# Side-chain replacements in a nanobody against mycoredoxin

Mycoredoxin is a small redox protein, here from a bacterium of the order Micrococcales. The site considered spans an extended loop near its N-terminus, neighboring helices and a turn between two strands. All structures and outcomes here are computed predictions, untested by experiment.

Target sequence: MYDFSGDPALRAGPDHQLEENFVDFTPEIGTVTMFSTTWCGYCTRLKKQLDAQGIGYTEINIEEVEGTADLVEQLNGGNRTVPTVLFPDGTAATNPSAAEVKSRLAA

Starting nanobody: EVQLVESGGGVVQPGRSLRLSCAASGFTFSYYAMHWVRQAPGKGLEWIGNIYVSGGVLYNPSLKSLVTISRDDSTNTLYLQMNSLRAEDTAIYYCARLARTTRYGGGSYWGKGTLVTVSS

Predicted complex (target, then binder):
Amino acid sequence: MYDFSGDPALRAGPDHQLEENFVDFTPEIGTVTMFSTTWCGYCTRLKKQLDAQGIGYTEINIEEVEGTADLVEQLNGGNRTVPTVLFPDGTAATNPSAAEVKSRLAA
Amino acid sequence: EVQLVESGGGVVQPGRSLRLSCAASGFTFSYYAMHWVRQAPGKGLEWIGNIYVSGGVLYNPSLKSLVTISRDDSTNTLYLQMNSLRAEDTAIYYCARLARTTRYGGGSYWGKGTLVTVSS
Repeated sequence: MYDFSGDPALRAGPDHQLEENFVDFTPEIGTVTMFSTTWCGYCTRLKKQLDAQGIGYTEINIEEVEGTADLVEQLNGGNRTVPTVLFPDGTAATNPSAAEVKSRLAA
Repeated sequence: EVQLVESGGGVVQPGRSLRLSCAASGFTFSYYAMHWVRQAPGKGLEWIGNIYVSGGVLYNPSLKSLVTISRDDSTNTLYLQMNSLRAEDTAIYYCARLARTTRYGGGSYWGKGTLVTVSS
């Protein structure tokens, strides 16, 4: 918001509208965040398996949400492979099985 | 009441290091990922990185070599270590507990910020 003065000393935190562009992708306990793309067969398979096991997830399409492809690259140690699954403790798994997801949520 | 209070800002010379602190209160600090964000004069907000409850850290790739984020859950304190500071690192630095992407409508909580000025 740089048609506001740009003087940091006059502000208590950033502009409220700018706040709405910053979110935390950490899932709630017992659930995961899945990073995906629209045409990802492995993503579709994993979602079906998680649904069958009653495991909740939030899906984030990295082609649609700015910055999330870079996040996935960092989580995966240099690649943007999907699905990538983020757990409540901040750890991640690249293209995990549903059994792996279930096991890590139980830990 | 959630409160986040940054400290450690000031005027520093280029090439020096600076450590910022963020004191958290009013919530269970160890249950939340925490973020650092900065805003340079005339610019928008720039995400610096976040630290998870596990202690794992993700950084803005453009800043990864310059910053280190840590947390001390026993003192409810978040830290940002900045090295080799440049004039372009002049900004207000905010700590934040950001709203999650999930169904909860809880908002983000920001500190007031601490000003870092890198100048000869």

Residues are numbered sequentially along each chain, with no antibody numbering scheme. At the start, the nanobody's third binding loop, CDR3, lay along target residues F22 to E28, while CDR2 met the turn at D89 and the helix carrying L71. Each design was made from the best one so far, called the template.

## T101V and Y104P

With T101V and Y104P in CDR3, the nanobody was predicted to bind far better. Valine kept threonine's backbone hydrogen bond to target D24 and its contact with F25, and also reached V23. Proline gave up the tyrosine's contact with target E28, while binder Y52 and T102 gained contacts with target L86 and T58, respectively.

Valine may suit its nonpolar neighbors, and proline may stiffen the loop, but this design could not separate their effects. It became the template.

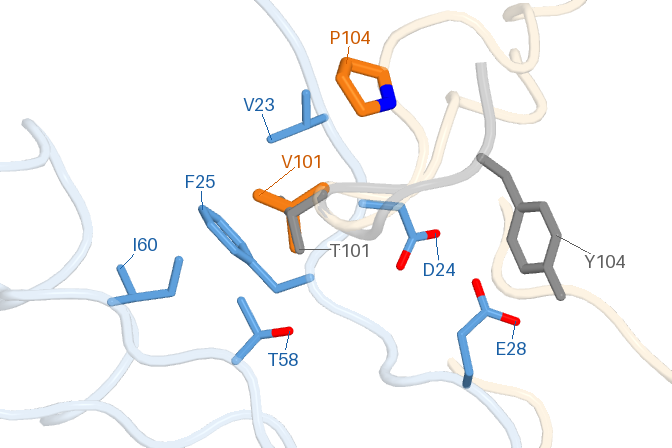
T101V and Y104P near target V23, D24, F25 and E28, with old side chains in gray, new ones in orange and target residues in blue. Dashes in these pictures mark polar contacts in a single prediction; a bond that most other predictions lack is treated as absent in the text.

## L98I and R100I

The CDR3 pair L98I and R100I was predicted to be severely damaging. In the template, L98 rested against target F22 and V23, while R100 touched T26 and formed a salt bridge with E28. The variant could not be placed reliably on the target, so its contacts are unknown. Losing the charge pair is one plausible cause.

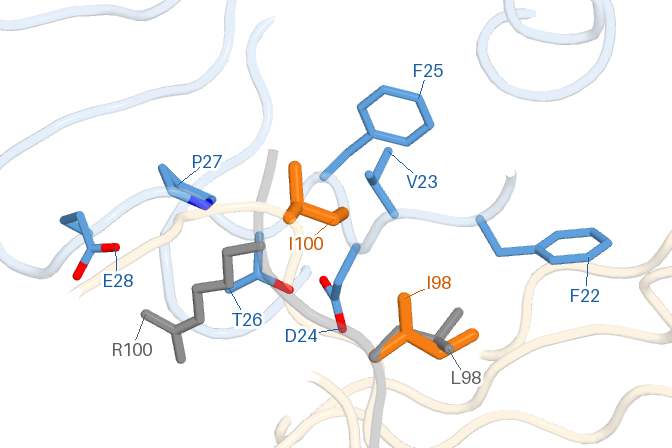
L98I and R100I laid onto the template's pose, beside target F22, V23, T26 and E28.

## S54R

Predicted binding became much worse with S54R in CDR2. Serine had made hydrogen bonds to the backbone of target D89 through both its backbone and its hydroxyl. Arginine merely leaned against D89, and binder V53 lost contact with that residue. Although a positive charge might seem suited to an aspartate, this turn appears to favor a close backbone fit.

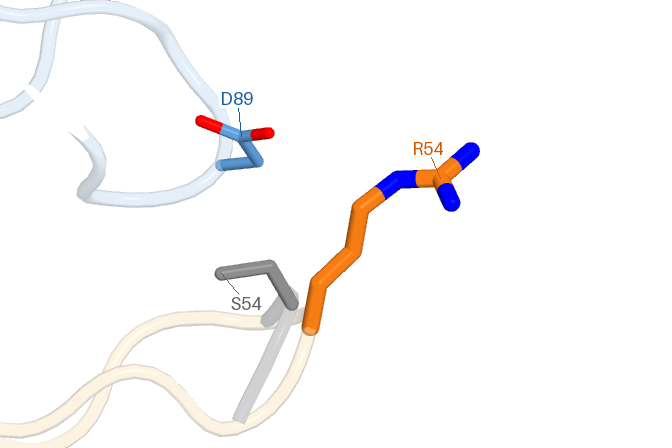
S54R beside target D89, with the old binder laid onto the new pose.

## L98I and V101T

A design combining L98I with V101T, a return to the starting threonine, was predicted to bind far worse. Both CDR3 positions kept their target partners, and I98 added D24, so the contacts do not explain the drop. Isoleucine's branching near the backbone or threonine's polarity could each have contributed.

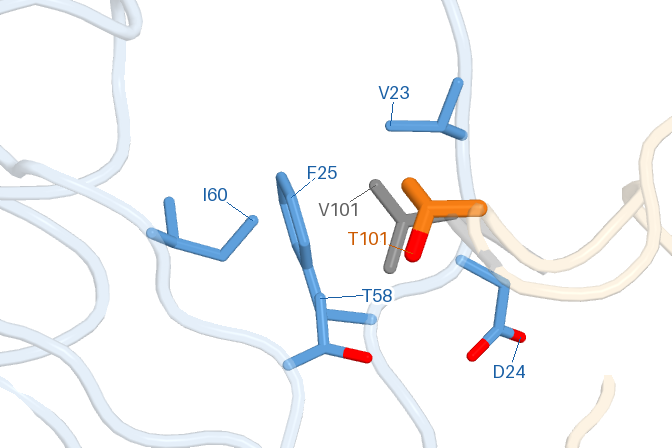
V101T among target V23, D24, F25, T58 and I60.

## S54N and R103D

Together, S54N in CDR2 and R103D in CDR3 were predicted to be highly damaging. Asparagine's side chain still bonded to the backbone of target D89, but the bond between the two backbones disappeared. R103 had formed a salt bridge with target E28, whereas aspartate, which would be expected to repel it, found no lasting partner. Either loss could have mattered.

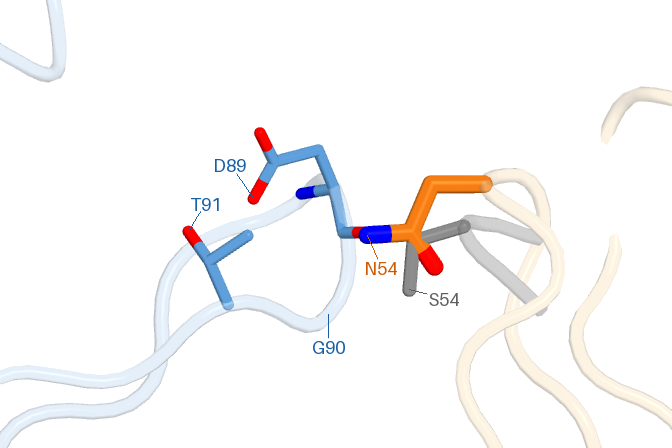
S54N beside target D89, G90 and T91.

## S54N and Y59N

Pairing S54N with Y59N, both in CDR2, gave a design predicted to bind much worse. N54 again lacked the bond from its own backbone to target D89. Position 59 kept its hydrogen bond to target Q74, which uses the binder's backbone. That casts suspicion on S54N, though removing the tyrosine may have carried its own cost.

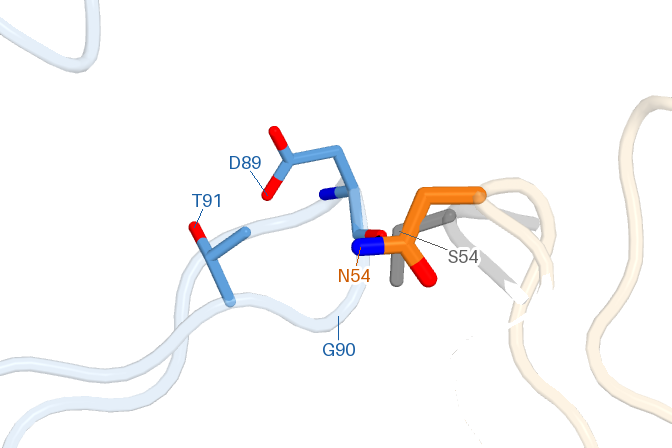
S54N at the target turn formed by D89, G90 and T91.

## R100H

On its own, R100H in CDR3 was predicted to do severe damage. Arginine had lain against target T26 and paired with E28, but the histidine variant had no dependable modelled position on the target. Histidine is shorter and mostly uncharged at neutral pH, which suggests that reach, charge or both matter here.

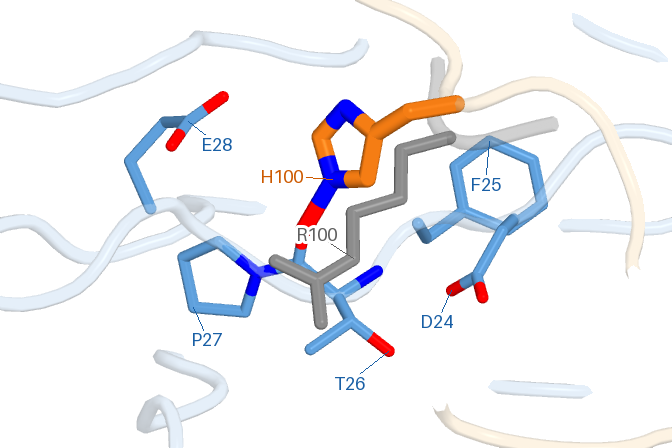
R100H alongside the target loop from D24 to E28.

## R100F and R103H

The nanobody carrying R100F and R103H was predicted to bind far worse. Both CDR3 arginines had formed salt bridges with target E28. Phenylalanine settled against target D24 and T26, and histidine made a hydrogen bond to E28, while binder T102 lost its own bond to that glutamate. The new contacts apparently could not make up for the charge pairing.

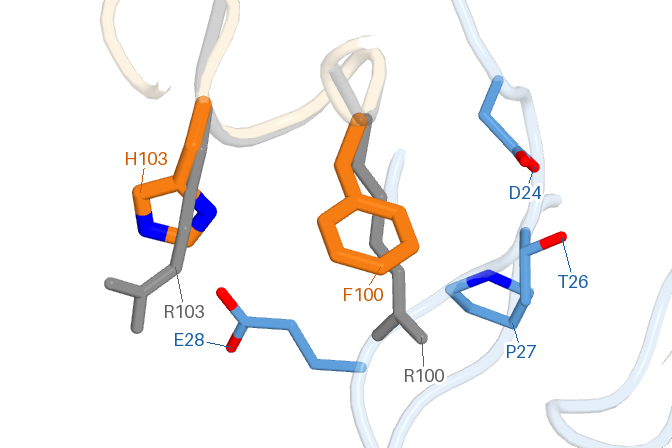
R100F and R103H near target D24, T26, P27 and E28.

## R100P and S108A

Worse binding was predicted for R100P with S108A, both in CDR3. Proline only grazed target V23 and D24, abandoning arginine's contacts with T26 and E28. Position 108 stayed peripheral, brushing target E19 instead of F22, and binder V37 lost contact with F22. The missing salt bridge seems the likelier cause, although neither replacement was tried alone.

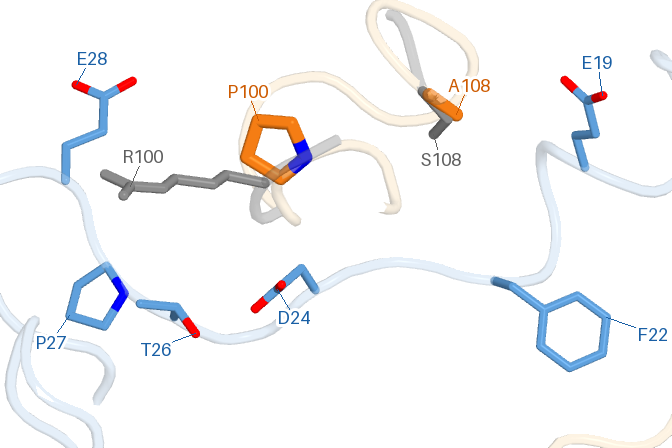
R100P and S108A with target E19, F22, D24, T26 and E28.

## L58I

The CDR2 replacement L58I was predicted to be advantageous. Like leucine, isoleucine sat against L71, Q74 and L75 on the target helix, while binder W47 lost a contact with L71. These contacts do not account for the gain, though the differently branched side chain may fit the helix more snugly. This design became the template, carrying V101 and P104 forward too.

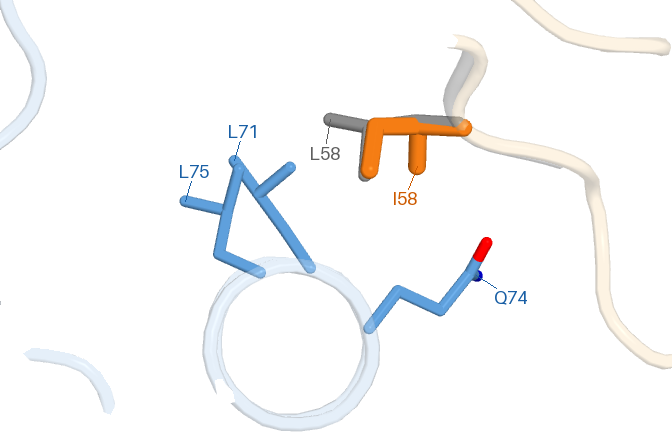
L58I against target L71, Q74 and L75.

## I58Y and A99S

With I58Y in CDR2 and A99S in CDR3, the design was predicted to bind far worse than the new template. I58 had covered target L71, Q74 and L75, and A99 had shared a backbone hydrogen bond with D24. No trustworthy arrangement emerged for the variant. Tyrosine may be too bulky for the helix face, but that remains a guess.

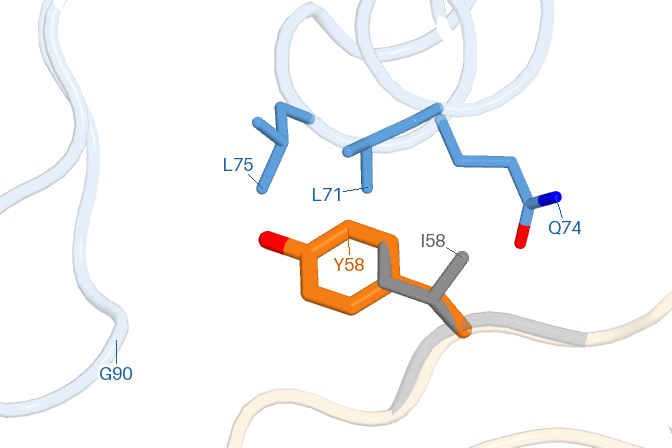
I58Y laid onto the template's pose, near target L71, Q74, L75 and G90.

## V53H and Y109I

The combination of V53H in CDR2 and Y109I in CDR3 was predicted to be very damaging. Histidine retained valine's contact with target D89 and added a hydrogen bond to the backbone of P88. Isoleucine lost the tyrosine's contact with target L10. That loss, or the cost of accommodating histidine at the turn, may have outweighed the added bond.

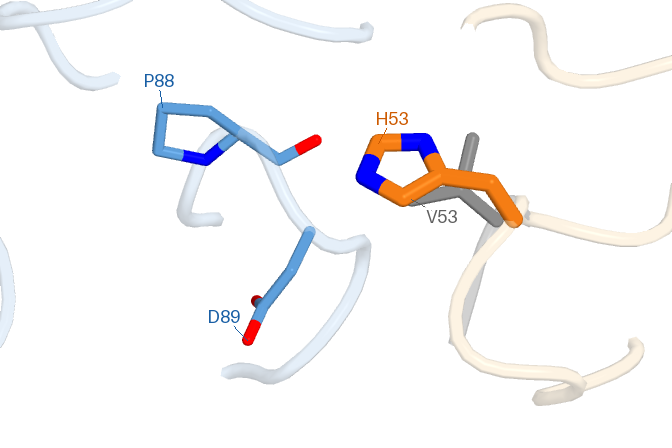
V53H beside target P88 and D89.

## A99S and V101T

Introducing A99S and V101T into CDR3 made predicted binding worse. Serine preserved alanine's backbone bond to target D24. Threonine, however, only skimmed V23 and D24, without valine's backbone bond or its contact with F25, and binder T102 lost its bond to target E28. The added hydroxyls may have unsettled this closely fitted stretch.

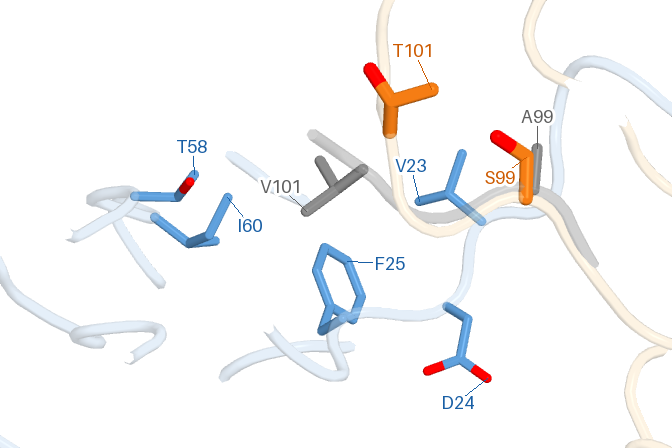
A99S and V101T near target V23, D24, F25, T58 and I60.

## I58H

The single CDR2 replacement I58H was predicted to weaken binding greatly. Histidine still met target L71 and L75 but no longer touched Q74. A flat, polar ring probably suits these leucines less well than an aliphatic side chain does, a reading also consistent with the tyrosine design.

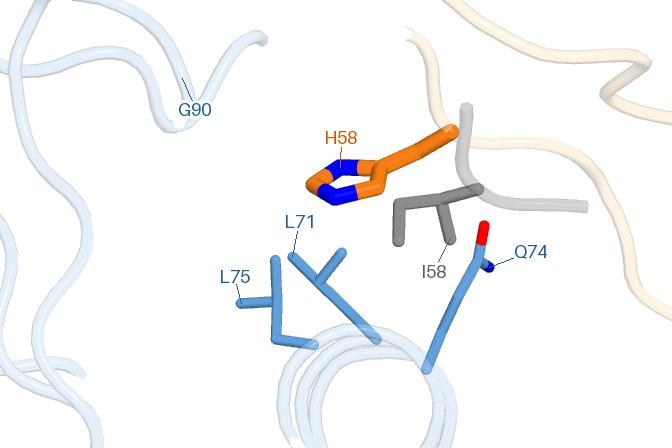
I58H with target L71, Q74, L75 and G90.

## S54G

The design with S54G in CDR2 was predicted to bind worse. Glycine kept the backbone bond to target D89 but lost serine's hydroxyl bond and packing. The penalty was milder than in the earlier arginine and asparagine designs, suggesting that small size permits the backbone pairing and the hydroxyl adds to it.

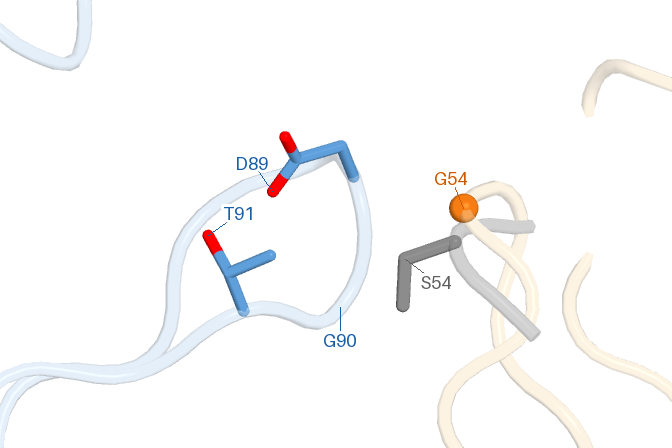
S54G next to target D89, G90 and T91.

## H35N

In CDR1, H35N was predicted to be damaging. Histidine had rested against target D24 and hydrogen-bonded to it, whereas asparagine made no persistent contact. The nanobody shifted, and its framework residues Y94 and W110 lost hold of target G13 and E19, respectively. Histidine's longer reach may help set the orientation of the whole binder.

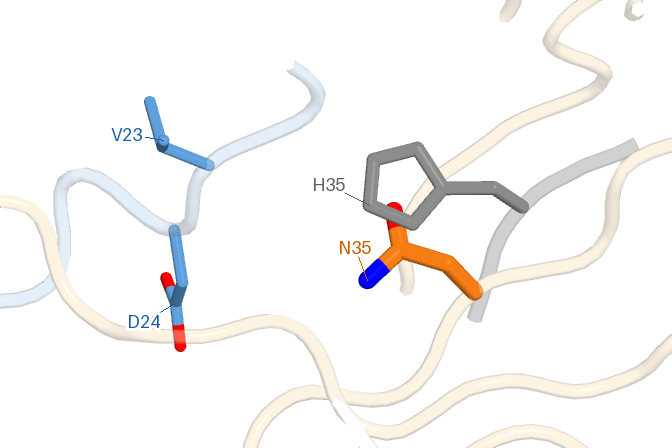
H35N near target V23 and D24.

## The final design: L58I, T101V and Y104P

The best design of the series carried L58I, T101V and Y104P. It was predicted to bind far better than the starting nanobody, with a confidently modelled interface.

Final nanobody: EVQLVESGGGVVQPGRSLRLSCAASGFTFSYYAMHWVRQAPGKGLEWIGNIYVSGGVIYNPSLKSLVTISRDDSTNTLYLQMNSLRAEDTAIYYCARLARVTRPGGGSYWGKGTLVTVSS

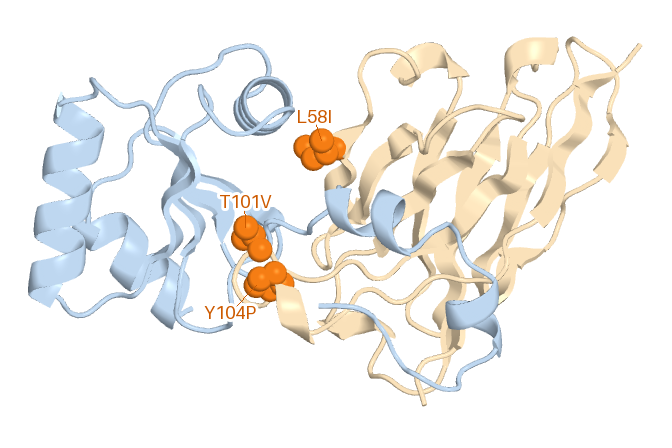
The final complex, with the target in pale blue, the binder in pale orange and the side chains from L58I, T101V and Y104P as orange spheres.

## What this target wants from a binder

Along the target's extended loop, the predictions favored a CDR3 that pairs its backbone with D24 through binder A99 and V101, supported by H35 from CDR1. Nonpolar binder residues L98 and V101 covered target F22, V23 and F25, although valine's benefit was never separated from that of P104. Target E28 was best served by long, positive side chains at binder positions 100 and 103, with the clearest evidence at 100.

In CDR2, the predictions favored a small hydrogen-bonding serine at 54, facing target D89, and isoleucine at 58, facing L71 and L75. The binder's framework residues V37, L45, W47 and W110 covered the patch around target P14 and F22, but were never varied.

The changes to avoid, by these predictions, are removing the CDR3 arginines that face E28, enlarging or deleting the side chain at binder position 54, placing a polar ring at 58 and shortening H35. Designs containing L98I or V101T also fared poorly, though always alongside another replacement.